Designing a minibinder against the preprotein translocase subunit SecB

Target, SecB from Campylobacterales: MQPNGFQIKTIQFKKLDFERVEELREEIDLDCDSAISAVAKKNAENEYVIQLNVNLSFKQGDMEIFYIRLVMIGTVEVGNAFKESLLNNAVLIMQFYLQPIVEQMITIAKLPPLDLPFIDFGEFEVKIES

Starting binder: GTKIYTVSVRLRLGDDVILKIDVQLELFIDPETGKVYEAKPYYNVEVENADEEEKEILKEQAKKLAKLLIKIQLLLQ

This is the structural model for those sequences.
Amino acid sequence: MQPNGFQIKTIQFKKLDFERVEELREEIDLDCDSAISAVAKKNAENEYVIQLNVNLSFKQGDMEIFYIRLVMIGTVEVGNAFKESLLNNAVLIMQFYLQPIVEQMITIAKLPPLDLPFIDFGEFEVKIES
Amino acid sequence: GTKIYTVSVRLRLGDDVILKIDVQLELFIDPETGKVYEAKPYYNVEVENADEEEKEILKEQAKKLAKLLIKIQLLLQ
Repeated sequence: MQPNGFQIKTIQFKKLDFERVEELREEIDLDCDSAISAVAKKNAENEYVIQLNVNLSFKQGDMEIFYIRLVMIGTVEVGNAFKESLLNNAVLIMQFYLQPIVEQMITIAKLPPLDLPFIDFGEFEVKIES
Repeated sequence: GTKIYTVSVRLRLGDDVILKIDVQLELFIDPETGKVYEAKPYYNVEVENADEEEKEILKEQAKKLAKLLIKIQLLLQ
């Protein structure tokens, strides 16, 4: 039995786009805003496919400096103890795999290291399609 | 059987500098067991409109990103 009632079997990256649109200003803080959504579909009796959409916007005040748009697909095998609420945990694990990717994109864009936003497990809902 | 996963990464730095990364992961799957028995990763990196020094820096950073993408997708196979 899987420790969390599920196991992530595969991860695929579908889209990674990023662009630096402005130059940094020295006197203004750089903040990261995120828009994260997850949609899951039951693919087989014991399998879900999760699409995680992540849009990050790095701003100084109202000025966007750099953005990242990515799509990540996870295939999740589920066991007998599985509840669909556990898909939130699968999304957290997928986000962990994203962190080094995003950090390298920030490095390429010549931005300083930033704390990345995280989803609060209690407030995030995975949308399930039939 | 064979499955091929691809991802294209595009970064624009300012107006002119473009970084292109293409990653391919070819997975060879036993049709009876469904298990992957061989994986062949490939990547290509191109940098446009950067001077030679910046181009080399960007290529090395892009190679790191390509290797991360391959590593993460292989960890779960």

All structures and outcomes below were predicted by computation and were not tested experimentally.

1. The starting binder was the first baseline, the design to beat. The swap Q73F replaced a helix glutamine that lay against target Gln12 and Phe13 and hydrogen-bonded to the latter's backbone. For binding, it was predicted to be detrimental, and it was dropped. The new ring only grazed target Ile11 and Phe13, and its inability to form that hydrogen bond probably contributed.

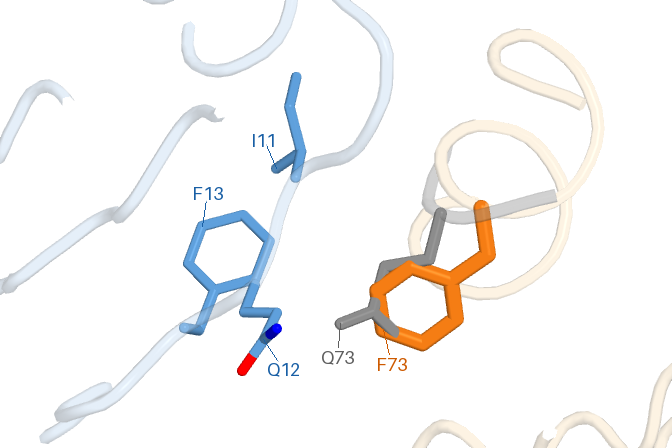
Q73F beside target Ile11, Gln12 and Phe13, with the old side chain gray, the new one orange and target residues blue. Dashes in these pictures mark polar contacts in a single prediction; the text goes by what most predictions agree on, which may be fewer bonds.

2. I72A shortened a helix residue touching target Phe13, Tyr97 and Ile101. Against the baseline, it was predicted to leave binding about unchanged, and it was not kept. Alanine reached only target Phe13, suggesting that the extra bulk was dispensable.

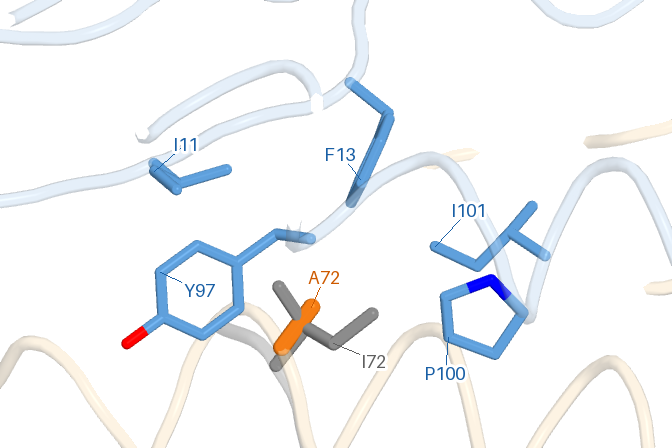
I72A among target Ile11, Phe13, Tyr97, Pro100 and Ile101.

3. L76N put an amide in the binder's tail, where leucine met target Thr10, Ile11 and Tyr97. Modelled recognition of the target roughly equalled that of the baseline, which stayed in place. Asparagine rested against target Ile8 and Lys9 instead, so the tail seemed able to settle in different ways.

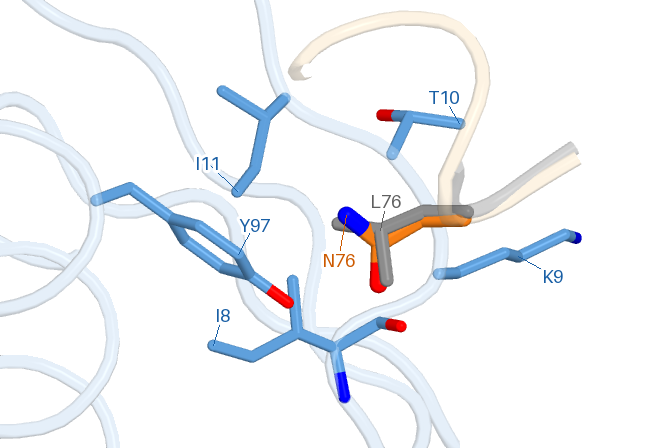
L76N with target Ile8, Lys9, Thr10, Ile11 and Tyr97.

4. Q61F/L75Y added two aromatic rings to the helix. Binder Gln61 had touched target Ile108 and shared a backbone hydrogen bond with target Gln104, while binder Leu75 brushed target Tyr97. The pair was expected to lower affinity greatly and was discarded. The binder could not be placed reliably, so no contacts explained the loss, and neither swap could be singled out.

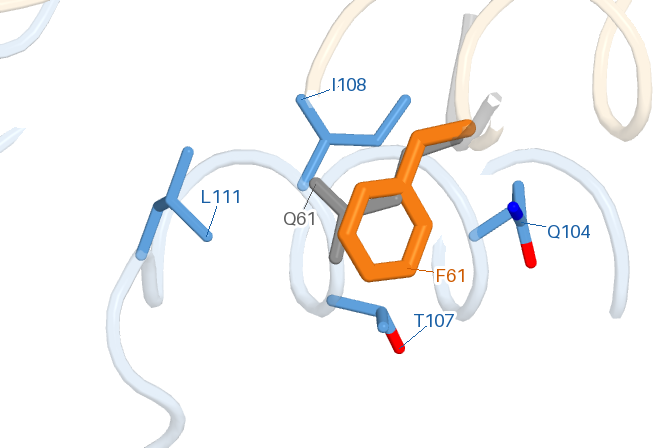
Q61F near target Gln104, Thr107, Ile108 and Leu111.

5. L13K/L19S made two strand leucines polar. They had rested on target Ala109 and Ile108, respectively. The bottom line was far poorer predicted binding, and the baseline stood. Neither new residue held a steady contact, and binder Leu11 also lost target Ile108. Together, the swaps probably stripped the nonpolar cover from the end of the target helix.

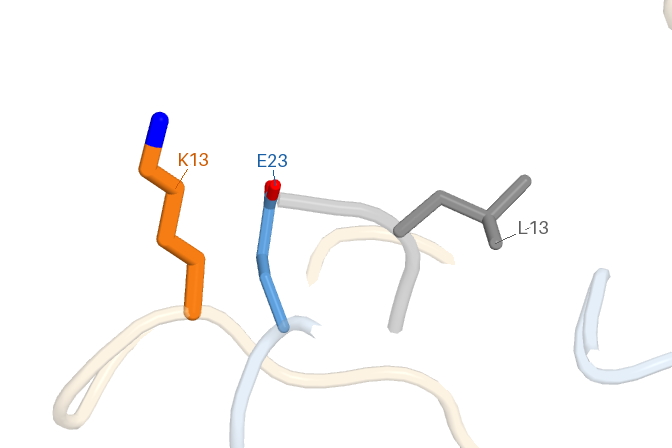
L13K with target Glu23, the old binder overlaid on the new pose.

6. I57E placed an acid at a helix position that had no consistent contact with the target. For binding, it was predicted to be beneficial, and the variant became the baseline. Glu57 formed a salt bridge with target Lys110, a plausible source of the gain because it paired opposite charges where isoleucine had offered nothing. Binder Ser8 also gained backbone hydrogen bonds to target Lys14 and Leu16.

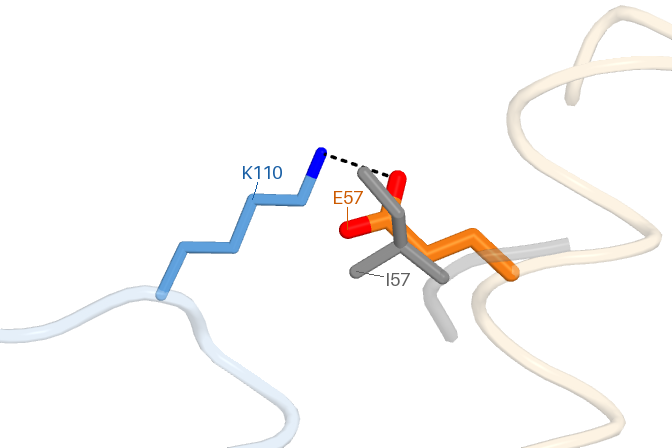
I57E beside target Lys110.

7. R10A/L65R altered the first strand and the helix. Binder Arg10 had paired its backbone with target Leu16 and Phe18, and binder Leu65 had nestled against target Ile101, Gln104 and Ile108. The pair was predicted to make a far poorer binder than the baseline and was rejected. No dependable binding arrangement emerged. Forcing a charge into the largely nonpolar site around position 65 was a likely cause, though neither swap was tried alone.

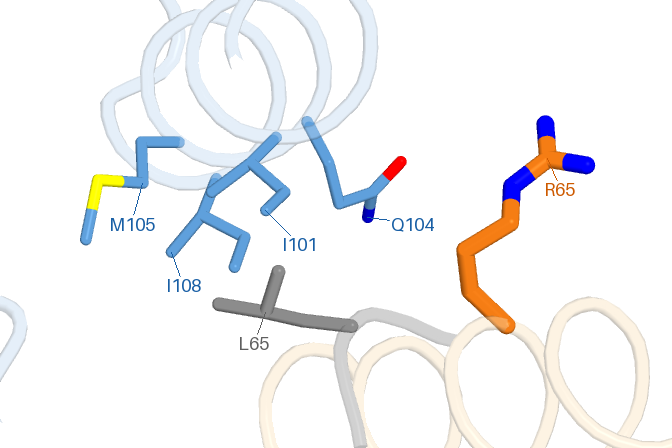
L65R among target Ile101, Gln104, Met105 and Ile108, the variant overlaid on the earlier pose.

8. L19K/L58S replaced two leucines near target Ile108, the first packed against it and the second only skimming it. Modelled recognition was far poorer than in the baseline, so both leucines stayed. Lys19 scarcely reached target Ile108 and Lys110, and Ser58 made no lasting contact. The pair may have disrupted a hydrophobic cluster joining the binder's second strand and helix.

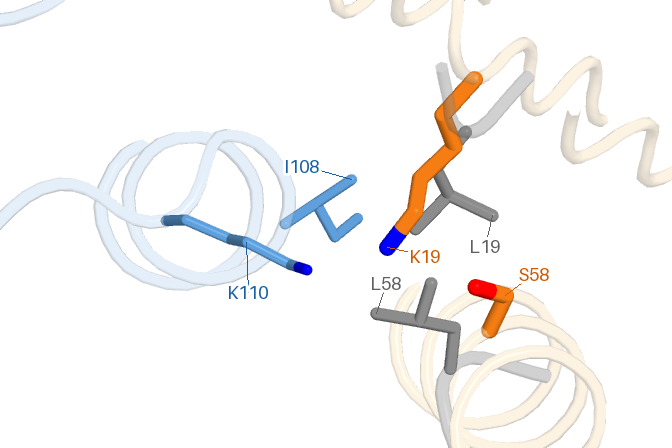
L19K/L58S near target Ile108 and Lys110, the old binder overlaid on the new pose.

9. R10I/Q77Y changed the arginine paired with target Leu16 and Phe18, plus the terminal glutamine, which grazed target Lys9 and Thr10. The swaps were expected to leave affinity essentially intact and were not adopted. Ile10 kept the backbone hydrogen bonds, which apparently did not need arginine, and Tyr77 only brushed target Thr10.

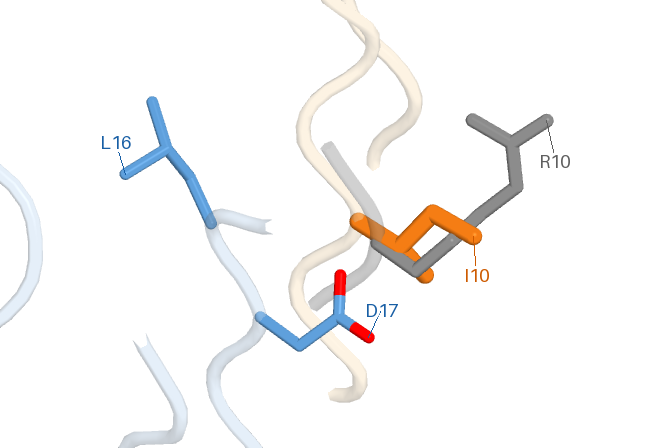
R10I alongside target Leu16 and Asp17.

10. L13V trimmed a leucine that, in this baseline, touched target Phe18, Ile108 and Ala109. The verdict was poorer predicted binding, and leucine was retained. Valine merely grazed target Arg20, and binder Glu57 lost its salt bridge. Being nonpolar was seemingly not enough here without leucine's reach.

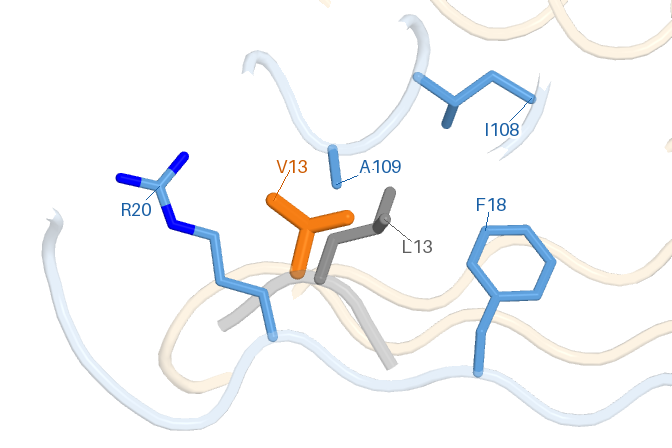
L13V among target Phe18, Arg20, Ile108 and Ala109.

11. A62L enlarged a helix alanine in marginal contact with target Ile108. It was computed to be detrimental to binding and was set aside. Leucine made no better contact, while binder Val7 lost target Phe13 and Lys14. The added bulk may have nudged the binder's helix and sheet out of position.

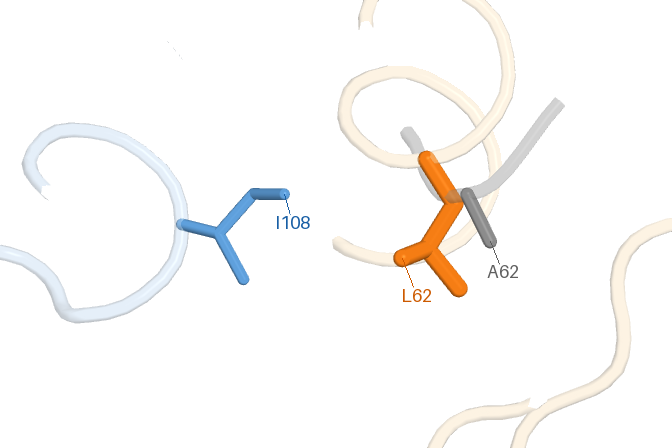
A62L beside target Ile108.

12. L11F/Q73L replaced a strand leucine lying against target Phe18, Met105 and Ile108, and the glutamine bonded to the backbone of target Phe13. Against the baseline, the prediction was a poorer binder, and neither swap was kept. Phe11 exchanged target Met105 for Glu19 and Ala109, while Leu73 touched target Phe13 without the hydrogen bond. That loss echoed trial 1, although the larger ring at position 11 could also have mattered.

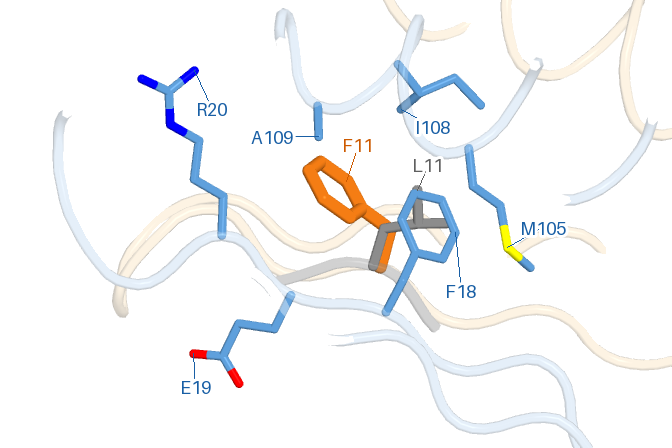
L11F among target Phe18, Glu19, Arg20, Met105, Ile108 and Ala109.

13. R12H changed a strand residue that lay against target Glu19 and paired its backbone with target Phe18 and Arg20. Predicted recognition was about equal to the baseline's, and arginine remained. Histidine preserved all these contacts, consistent with the backbone doing most of the work.

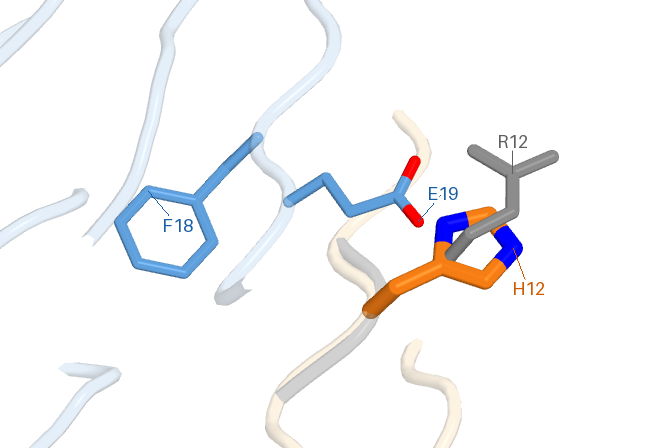
R12H alongside target Phe18 and Glu19.

14. R10F put an aromatic ring on the strand residue paired with target Leu16 and Phe18. It was expected to leave affinity much as it was, and the baseline held. The backbone pairing survived, as it had with isoleucine, probably because both residues sit comfortably in β-strands.

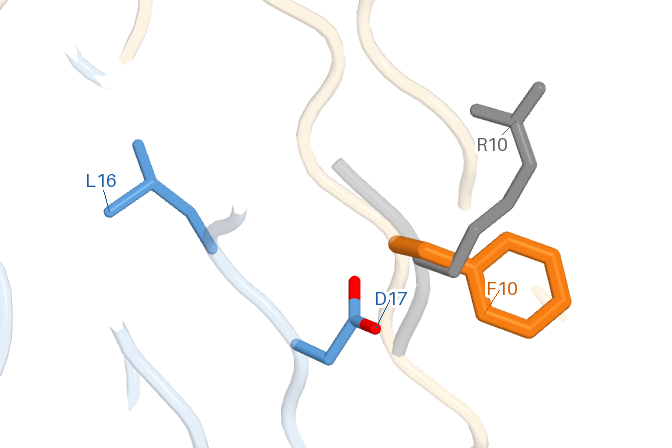
R10F alongside target Leu16 and Asp17.

15. G14Q/Q77T replaced a glycine that skimmed target Arg20 and the terminal glutamine that brushed target Lys9 and Thr10. On balance, predicted binding was unaffected, and the pair was left out. Gln14 hydrogen-bonded to target Glu23, Thr77 grazed target Lys9, and binder Arg10 and Arg12 gained salt bridges to target Glu19. Competition from water may have limited the value of these polar contacts.

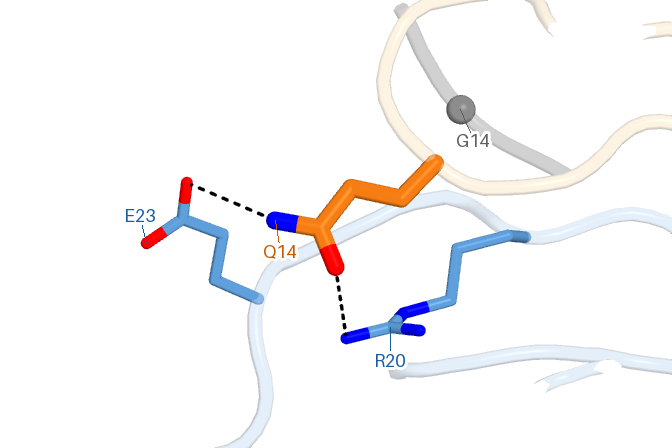
G14Q near target Arg20 and Glu23.

16. Y5H put a smaller ring where the first strand leaned on target Gln12. For binding, it was predicted to be neutral, and it was not carried forward. Histidine kept that contact, so either ring appeared adequate.

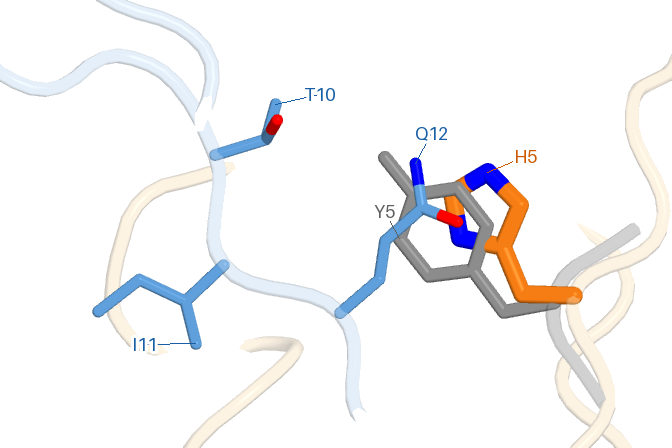
Y5H beside target Thr10, Ile11 and Gln12.

17. L58G removed a helix side chain that only lightly touched target Ile108. It was predicted to leave a much poorer binder than the baseline and was discarded. Glycine made no stable contact, but losing so light a touch hardly explained the drop. More likely, leucine supported the binder's own fold, whereas glycine leaves a cavity and destabilizes helices. That reading also fitted the serine in trial 8.

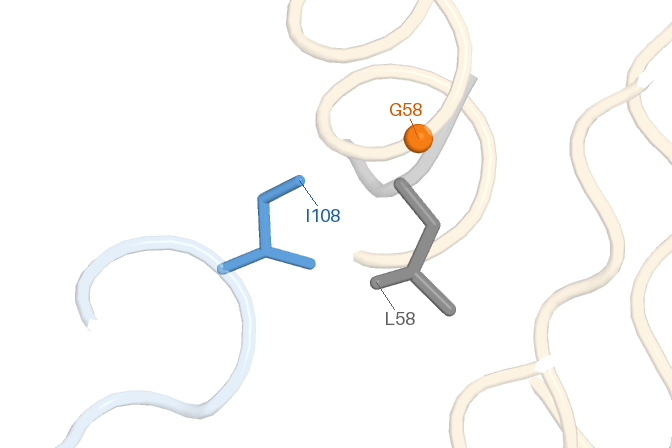
L58G near target Ile108.

18. L69I/L76N changed a helix leucine touching target Phe13, Leu16 and Ile101, and the tail leucine, by then against target Ile8, Thr10 and Ile11. Modelled recognition improved over the baseline, and both swaps were kept. Ile69 retained target Phe13 and Leu16, while Asn76 met target Thr10, Ile11 and Tyr97 and hydrogen-bonded to that tyrosine. The new bond may have helped, but L76N alone had been neutral on the starting binder and L69I was never isolated, so the credit belonged to the pair.

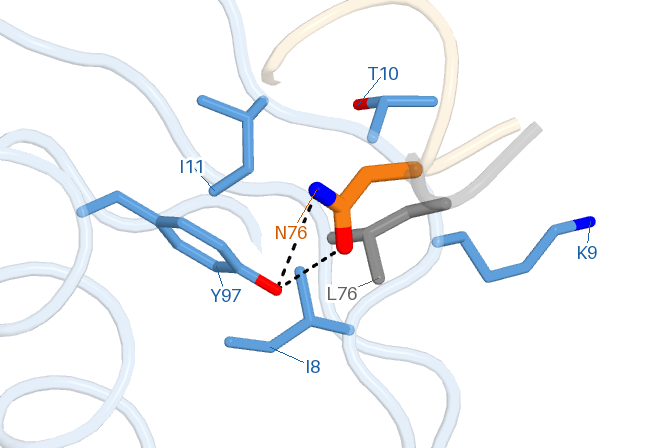
L76N with target Ile8, Lys9, Thr10, Ile11 and Tyr97.

The best design carried I57E/L69I/L76N, had a confidently modelled interface and was predicted to bind far better than the start: GTKIYTVSVRLRLGDDVILKIDVQLELFIDPETGKVYEAKPYYNVEVENADEEEKEELKEQAKKLAKLIIKIQLLNQ

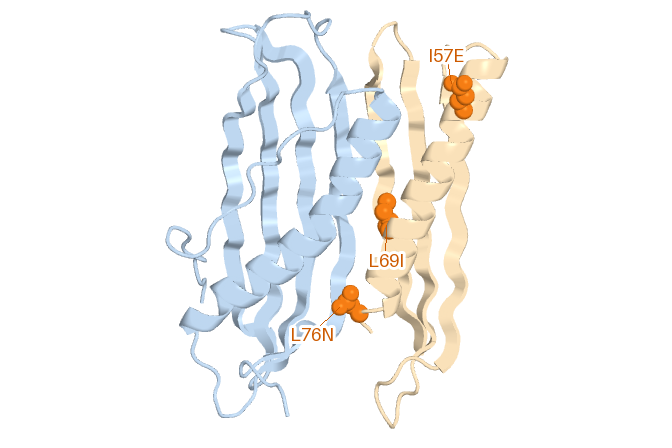
The final complex, with the target pale blue, the binder pale orange and side chains that differ from the start as orange spheres.

The predictions favored a binder that paired one strand with the target's strand from Leu16 to Arg20 and laid a helix across the neighboring nonpolar surface. Binder positions 10 and 12 bonded mainly through their backbones and tolerated other side chains. Leucines at binder positions 11, 13, 19 and 65 covered the patch formed by target Phe18, Ile101, Met105, Ile108 and Ala109, while binder Ile69 met target Phe13 and Leu16.

Around this core, the favored polar residues each had a partner: Glu57 with target Lys110, Gln61 with target Gln104, Gln73 with the backbone of target Phe13 and, alongside Ile69, Asn76 with target Tyr97. Within the binder, the predictions argued against shortening Leu13, enlarging Ala62, removing the Leu58 side chain or making Gln73 nonpolar. On the less direct evidence of paired swaps, they also disfavored aromatic rings at 61 and 75 together, and polar or charged residues at 13, 19 and 65.